Mutating a minibinder against a Leisingera peptidase G2 domain protein

The target is the Peptidase G2 IMC autoproteolytic cleavage domain-containing protein from Leisingera, or possibly one domain of it.

Target sequence: MAGSTAGCATSVVLEGGKIRAAKAGEEPIGVISANPAVVGDGDMDGWKHRWLRDPYGTLLRDADGRPQQNPAYDASRAYVPRAQRPEWALVGLVGKLRLRQGQPAGARWIRMRQAGPQIAEWLVR

Starting binder: SLLSREELMEYLREMRRILMEELLEKAKKYGLSIKDVEVRIEKDEDADDELDIENYSVNFHYPFRV

Backbone model:
């Protein structure tokens, strides 16, 4: 159960389409954070992949010209945004972010200040 | 040591500019979809010192599978 090692203020790497805690010597992609200013590729407005699309992003349509709905879409279920599900995490890719002491930092990151007993604020880049 | 309001905002804008460049490079490197977004400077709602950089957030987040 390796997921218990990648909590808030943990630096992470992207490996096999998923993130995990960075190991010493690795270059992290960013830091797990719960307090974003801006979130890219968001899904707060509901089902992001409700409609089927070709590889170029164009809606696929049936013979009547109507958009084709993803078979996995279930309008009867409340949608839970990815950021609120345990299999997803928000990662600060750049910016003023907090990193726990002892976590690997990127080679170009700059430690800005001590933010708490075991947490420093870094300029993540 | 202490910055004027103008000096602080110029510092934050330069930080934002640099971070936008870094964000675009990371998006390319990792194949992330971040079109038409920017790194924003946000002041903490409960800040009592507008000249304290600690009261500003400048960051960009992206969701990933764990």
């Amino acid at each position: 159960m390796a997921g218990s090692t990648a909590g808030c203020a943990t630096s992470v790497v992207l490996e096999g389409g998923k993130i995990r805690a960075a190991k010493a010597g690795e270059e992290p992609i960013g830091v797990i954070s719960a307090n974003p200013a801006v979130v890219g590729d968001g899904d707060m407005d509901g089902w992001k992949h409700r409609w089927l699309r070709d590889p170029y992003g164009t809606l696929l349509r049936d013979a009547d010209g109507r958009p084709q709905q993803n078979p996995a879409y279930d309008a009867s279920r409340a949608y839970v945004p990815r950021a609120q599900r345990p299999e997803w995490a928000l990662v600060g890719l750049v910016g003023k972010l907090r990193l726990r002491q002892g976590q690997p930092a990127g080679a170009r990151w700059i430690r800005m200040r001590q933010a708490g007993p075991q947490i420093a604020e870094w300029l993540v880049r | 040591s202490l910055l004027s309001r103008e000096e602080l905002m110029e510092y934050l804008r330069e930080m934002r500019r640099i971070l936008m460049e870094e964000l675009l490079e990371k998006a390319k490197k990792y194949g992330l979809s971040i079109k038409d977004v920017e790194v924003r400077i946000e002041k903490d709602e409960d800040a009592d010192d507008e000249l304290d950089i600690e009261n500003y957030s400048v960051n960009f987040h992206y969701p990933f599978r764990v």

All structures and outcomes here are computed predictions, and none has been confirmed by experiment.

Design 1. Is a binder carrying Glu22→Lys, Tyr30→Arg, Glu54→Leu and Arg65→Leu predicted to bind more strongly than the starting one? Result: No, it appears to bind far more weakly, and it cannot be placed reliably on the target. Originally, binder Glu22 forms salt bridges with target Arg108 and Arg125, binder Glu54 pairs with target Arg113, and binder Tyr30 rests on target Leu14 and Ile29. Removing both acids and bringing a lysine near arginines plausibly hurts, though the four effects cannot be separated. The starting binder remains the parent sequence, meaning the best so far, on which the next mutations are made.

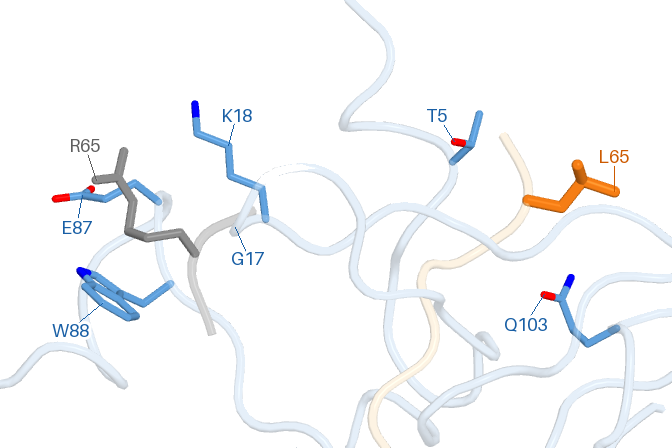
Arg65→Leu laid onto the parent's pose near target Lys18, Glu87 and Trp88, with the old side chain gray, the new one orange and target residues blue. The close-ups each come from a single predicted structure, whose polar contacts are dashed; the text follows the consensus of the predictions, so the two can differ.

Design 2. Might Leu32→Thr, Tyr56→Trp, Asn59→Val and Tyr62→Phe make this a weaker binder? Result: Yes, a much weaker one is predicted, and the parent stays. Binder Asn59 hydrogen-bonds to the backbone of target Ala37, which a valine side chain cannot do. Binder Phe62 keeps the backbone bond to target Val91 but leaves target Gly40 and Asp41, while Trp56 only grazes target Lys96. The binder shifts, and the lost polar contacts may share the blame.

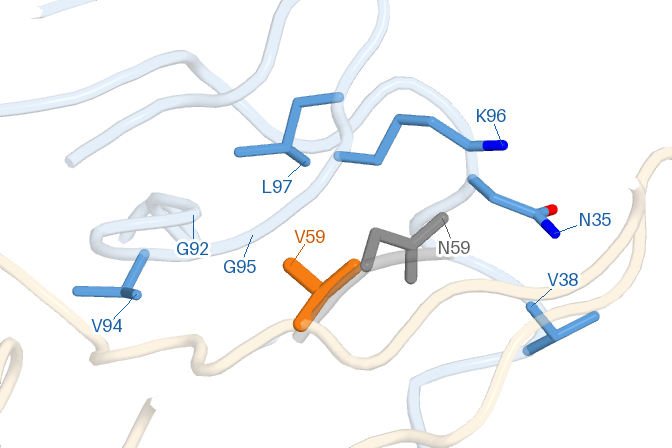
Asn59→Val beside target Val38, Gly95, Lys96 and Leu97.

Design 3. Can Glu54→Gln with Arg65→Glu be regarded as beneficial for engaging the target? Result: No, the pair is predicted to be highly detrimental and is dropped. Neutral Gln54 gives up the binder's salt bridge from that position to target Arg113. Binder Glu65 escapes the like charge of target Lys18 and pairs with target Arg20, only to sit near target Glu15. In the shifted pose, binder Asp52 bridges to target Lys96 and Arg113, so new salt bridges alone do not guarantee a better design.

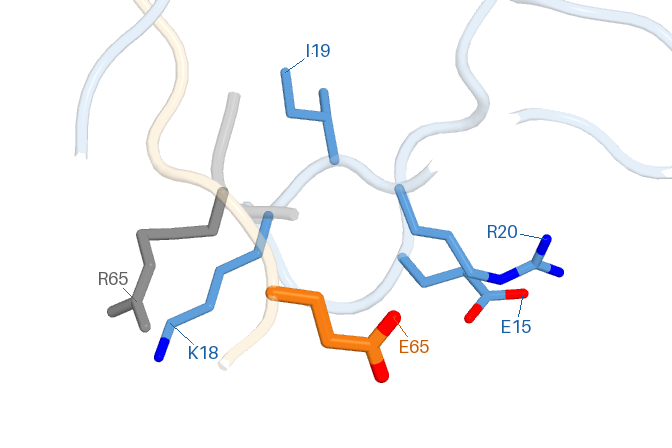
Arg65→Glu near target Glu15, Lys18 and Arg20, with the old binder laid onto the new pose.

Design 4. Is the interaction likely to be reinforced by Lys26→Arg and Val66→Trp? Result: No, the modelled interaction is badly undermined, and neither is kept. Binder Arg26 still hydrogen-bonds to the backbone of target Ile29, Leu93 and Arg125, but loses lysine's packing against Leu93. Binder Trp66 reaches target Arg20 and Ile32 while leaving Trp88. Larger side chains may fit these sites poorly, but the contacts do not fully explain so large a drop.

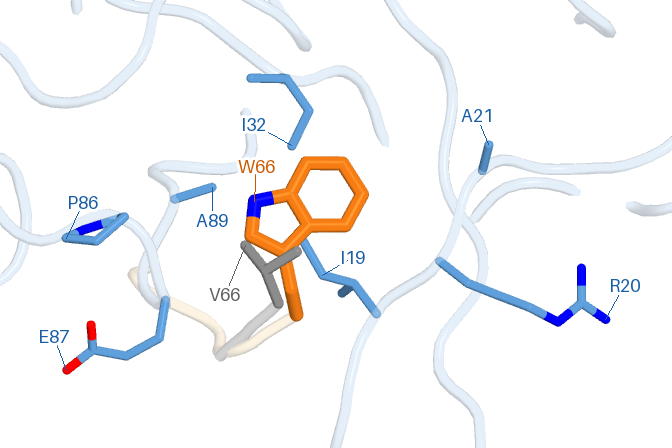
Val66→Trp among target Ile19, Arg20, Ile32, Glu87 and Ala89.

Design 5. Should a variant with Lys26→Tyr, Glu42→Asp, Glu54→Asp and Phe60→Leu bind worse than the parent sequence? Result: Yes, it is expected to bind far worse, so it is set aside. Binder Tyr26 touches target Val94 but makes none of the backbone hydrogen bonds that suit lysine's amino group. The shorter acids lose their reach, Asp42 to target Ala37 and Asp54 to target Arg113. Binder Leu60 retains its backbone pairing with target Leu93 and Val94, although the pose moves.

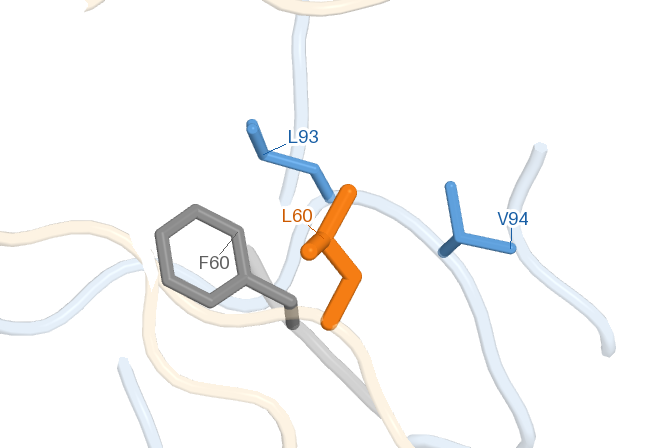
Phe60→Leu beside target Leu93 and Val94, with the old binder laid onto the new pose.

Design 6. Do Glu22→Trp, Lys26→Glu, Glu38→Val and Arg65→Lys render the binder less effective? Result: Yes, far less effective in the prediction, and the parent stands. No dependable pose emerges, so only the old contacts can guide us. Tryptophan cannot replace binder Glu22's salt bridges to the target arginines. Glutamate at binder position 26 would probably face target backbone carbonyls, offering a negative charge where lysine donates hydrogen bonds.

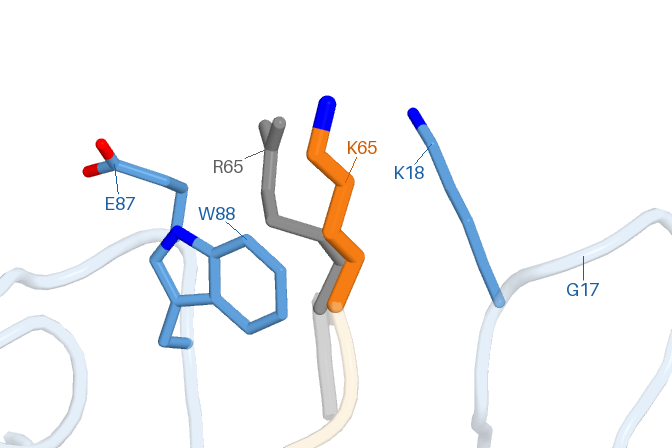
Arg65→Lys near target Gly17, Lys18, Glu87 and Trp88.

Design 7. Is the variant with Leu23→Ser, Glu42→Lys, Tyr56→Gln and Val66→Pro predicted to bind more strongly? Result: No, it appears to bind much more weakly and is discarded. The binder shifts, and its small, polar Ser23 loses leucine's contact with target Leu93. Binder Val66 packs against target Ile19, Glu87, Trp88 and Ala89 and pairs with the Glu87 backbone. Proline, which lacks a backbone NH, merely brushes target Lys18. Both the helix and the tail thus seem to lose their hold.

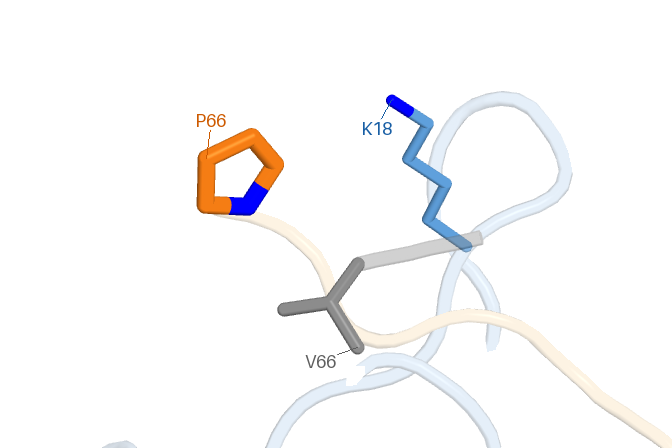
Val66→Pro near target Lys18, with the old binder laid onto the new pose.

Design 8. Would you expect Met15→Asn, Glu22→Val, Asn59→His and Phe64→Leu to make a weaker binder? Result: Not weaker, just about equivalent in the prediction, so the parent is retained. Binder Asn15 leaves the interface, and Val22 trades its salt bridges for packing against target Val94 and Arg125. Binder Leu64 touches less of the hydrophobic patch but keeps target Ile19 and Val91 and the backbone bond to Ala89. Apparently the Glu22 salt bridges are dispensable in this combination and its shifted pose.

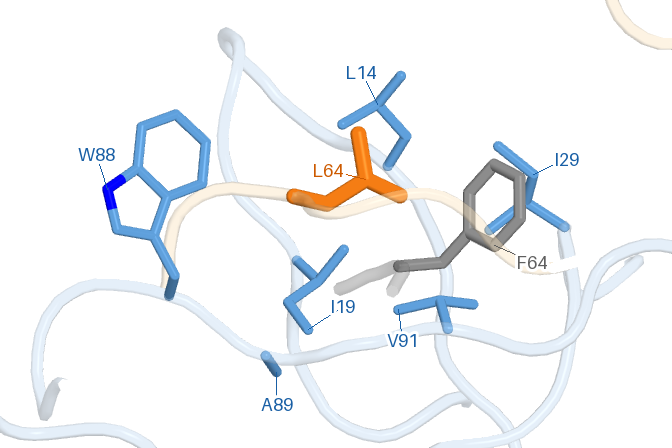
Phe64→Leu among target Leu14, Ile19, Ile29 and Val91, with the old binder laid onto the new pose.

Design 9. Can Ser33→Val and Phe64→Trp be counted as beneficial? Result: No, they are computed to be very detrimental and go no further. Binder position 33 is peripheral before and after. Binder Phe64, however, nestles among target Leu14, Ile19, Ile29, Val91 and Leu93. With tryptophan there, the binder docks differently, and that position's backbone bond moves from target Ala89 to Glu87. Since leucine is tolerated in design 8, excess bulk is a reasonable suspect.

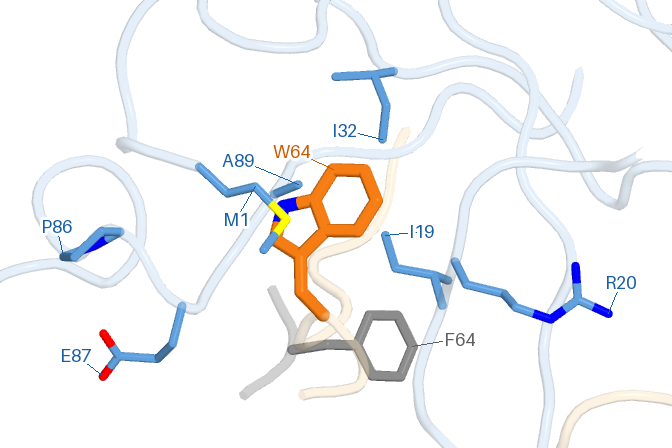
Phe64→Trp near target Ile19, Arg20, Ile32 and Glu87, with the old binder laid onto the new pose.

Design 10. Are Glu42→Leu and Val58→Thr likely to reinforce the interaction? Result: No, the predicted interaction is undermined, and the parent stays. Binder Leu42 touches target Ala37, as glutamate does. Binder Thr58 preserves the backbone bond to target Lys96 but loses valine's packing there, perhaps because a hydroxyl suits lysine's hydrocarbon stem less well than a methyl. Elsewhere, binder Lys26 loses its bond to target Arg125, and binder Glu54 its salt bridge to target Arg113.

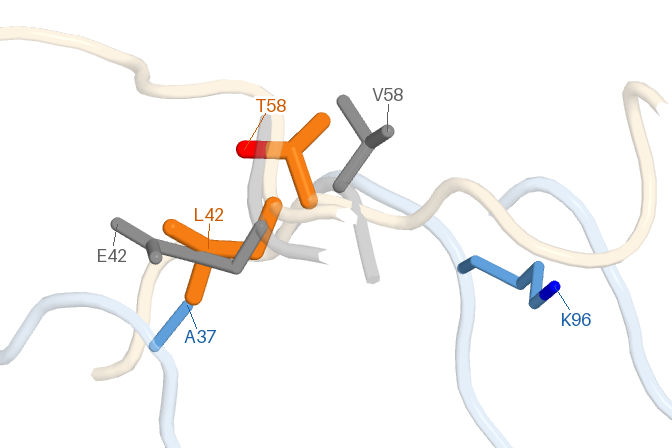
Val58→Thr and Glu42→Leu with target Lys96 and Ala37.

Design 11. Should the variant with Tyr11→Arg and Glu42→Tyr bind worse than the parent sequence? Result: No, it is predicted to bind better, and it becomes the new parent. Binder Tyr11 only grazes target Met112, and arginine finds no lasting partner. Binder Tyr42 lies against target Asn35 instead of Ala37. As the pose adjusts, binder Glu22 gains packing with target Val94 and binder Glu54 a backbone hydrogen bond to target Lys96, while binder Met15 and Leu19 leave target Leu123. The gain may come from this reseating, but neither mutation can be credited alone.

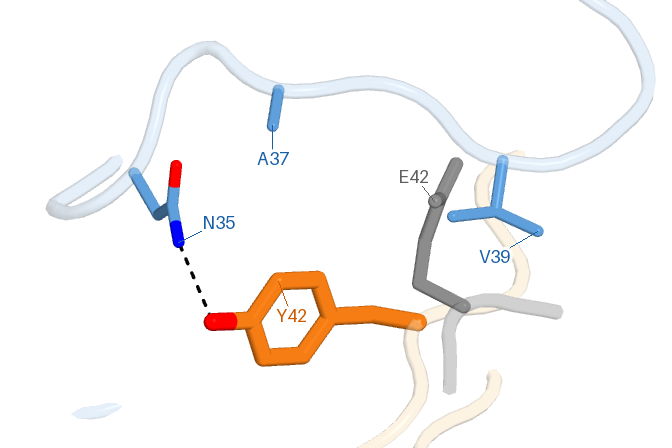
Glu42→Tyr near target Asn35, Ala37 and Val39, with the old binder laid onto the new pose.

Design 12. Do Lys26→Leu and Phe64→Leu leave the binder less effective? Result: Yes, predicted binding is far poorer, with no trustworthy pose, and both are rejected. Leucine cannot supply binder Lys26's hydrogen bonds to the backbone of target Ile29, Leu93 and Arg125. Because Phe64→Leu also appears in the roughly neutral design 8, the missing lysine is the likelier cause, although the surrounding sequence differs.

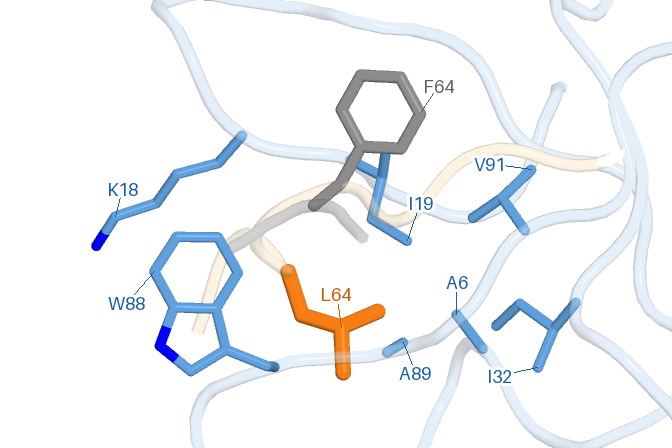
Phe64→Leu laid onto the parent's pose near target Ile19, Ala89 and Val91.

Design 13. Is the variant with His61→Tyr and Arg65→Pro predicted to bind more strongly? Result: No, it appears to bind far more weakly, and the parent is unchanged. Binder His61 hydrogen-bonds to target Ser33 and the Gly92 backbone, while binder Arg65 lies against target Lys18 and Trp88. A larger ring and a rigid proline might disturb this strand, but the variant has no reliable pose in which to check that idea.

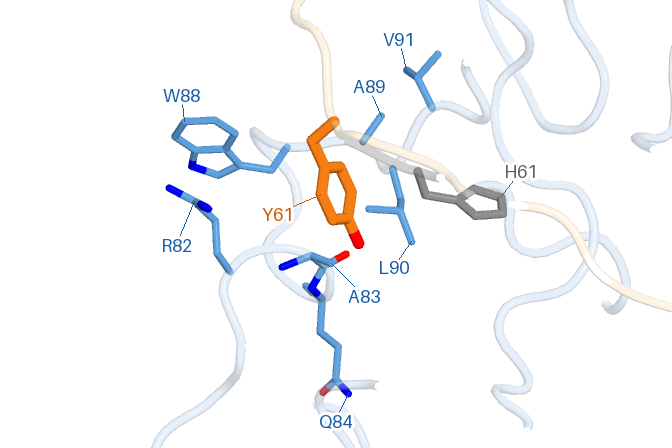
His61→Tyr laid onto the parent's pose near target Trp88, Ala89, Leu90 and Val91.

Design 14. Could Asp36→Lys and Val66→Gln make this a weaker binder? Result: Yes, much weaker as modelled, so neither carries forward. The binder adopts another pose, in which its previously unengaged position 36 pairs with the backbone of target Gly42. Binder Gln66 loses valine's contacts with target Ile19, Glu87 and Trp88. With the tryptophan and proline results, this suggests that a compact, strand-favoring hydrophobic residue suits position 66, though it is never mutated alone.

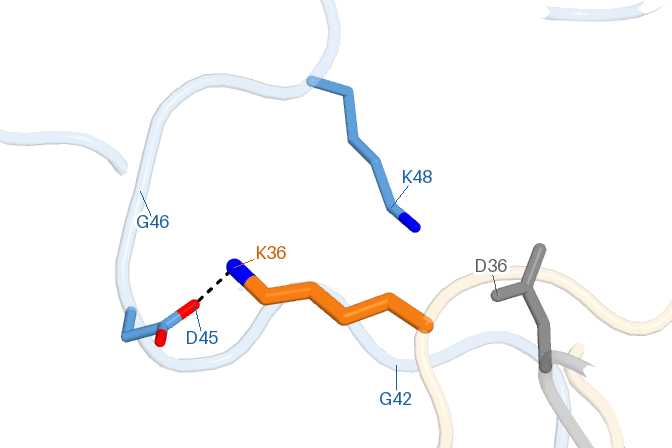
Asp36→Lys near target Gly42, Asp45, Gly46 and Lys48, with the old binder laid onto the new pose.

Design 15. Can Arg11→Tyr and Ile41→Val be regarded as beneficial? Result: No, they are detrimental to predicted binding, and the parent keeps Arg11 and Ile41. Binder Val41 loses a faint contact with target Val39. Several changes from design 11 also reverse: binder Met15 and Leu19 return to target Leu123, while Glu22 leaves target Val94 and Glu54 loses its bond to target Lys96. This hints that position 11 influences how the helix sits, though the second mutation clouds the comparison.

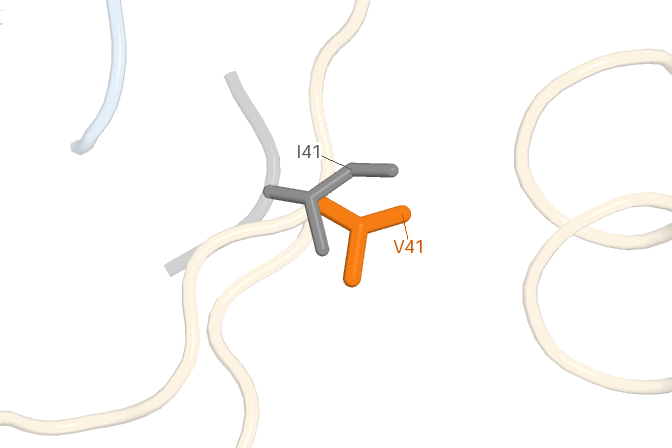
Ile41→Val, with the old binder laid onto the new pose and no target residue near enough to draw.

Design 16. Is the interaction likely to be reinforced by Tyr42→Glu, Ile53→Pro, His61→Tyr and Arg65→Pro? Result: Yes, it is predicted to be reinforced, and all four pass into the parent sequence. In a shifted pose, binder Tyr61 exchanges histidine's hydrogen bonds for broader packing across target Ser33, Leu90, Val91, Gly92 and Leu97. Binder Pro65 removes a positive charge beside target Lys18 while keeping its packing and the backbone bond to target Ile19. Yet these same two mutations fare badly in design 13, so Glu42, Pro53 or both must matter. Neither steadily touches the target; proline may shape the binder's loop, but the contacts do not explain the reversal.

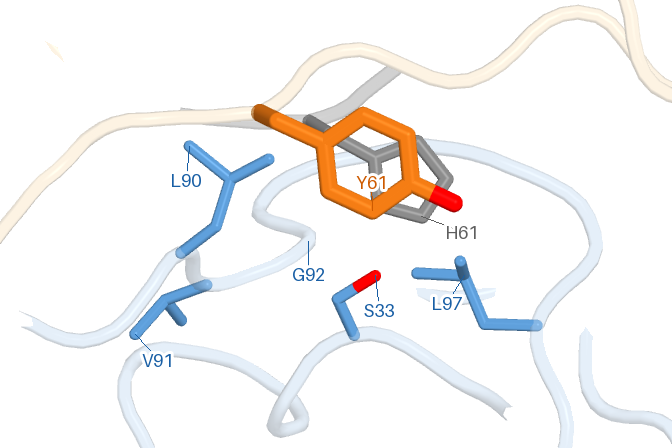
His61→Tyr among target Ser33, Leu90, Val91, Gly92 and Leu97.

Design 17. Do Leu12→Ser and Tyr62→Trp render the binder less effective? Result: Yes, it is predicted to be far less effective, and the parent stands. Binder Trp62 keeps tyrosine's contacts with target Val91 and Leu93, and position 12 stays off the interface. The losses arise elsewhere as the binder shifts: Leu23 leaves target Leu93, Lys26 loses its bond to target Arg125, and Asp44 its salt bridge to target Arg113. The larger ring may displace the helix, or serine may loosen the binder's own fold.

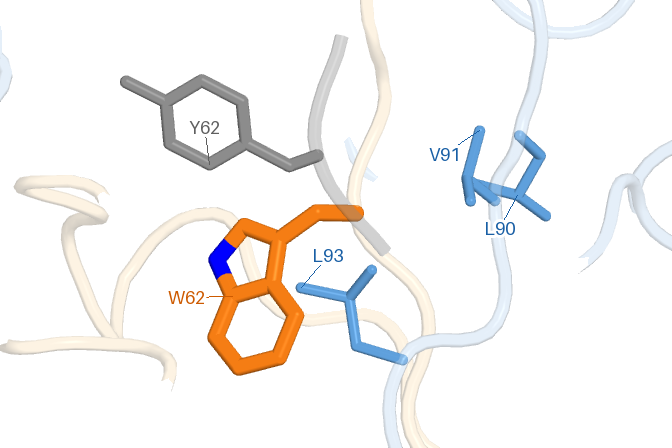
Tyr62→Trp beside target Leu90, Val91 and Leu93.

The best overall is design 16, which has a confidently modelled interface and is predicted to bind far better than the starting binder. Its net mutations are Tyr11→Arg, Ile53→Pro, His61→Tyr and Arg65→Pro.

Final binder: SLLSREELMERLREMRRILMEELLEKAKKYGLSIKDVEVRIEKDEDADDELDPENYSVNFYYPFPV

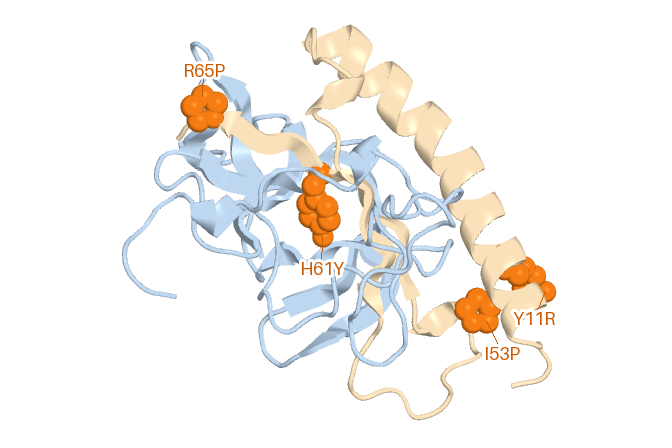
The whole final complex, with the target pale blue, the binder pale orange and side chains that differ from the start as orange spheres.

So what does this target want? The predictions favor a binder strand and tail whose backbone, at positions 60, 62, 64, 65 and 66, pairs with target Val94, Leu93, Val91, Ala89, Ile19 and Glu87. Along it, they favor aromatic side chains at 60 to 62, phenylalanine or possibly leucine at 64, and compact valine at 66. Tyr61 and uncharged Pro65 are favored only in the company of Glu42 and Pro53. On the binder's helix, they favor Lys26 donating hydrogen bonds to the target backbone, with hydrophobic Leu19 and Leu23 covering the target around Val94. Binder acids at 22 and 44 complement target Arg108 and Arg113, though the first appears replaceable.

Because the mutations always come in groups, the warnings are inferences. The predictions discourage replacing binder Lys26 or Val66, putting tryptophan at 62 or 64, and introducing polar side chains where Leu23 and Val58 provide hydrophobic surface.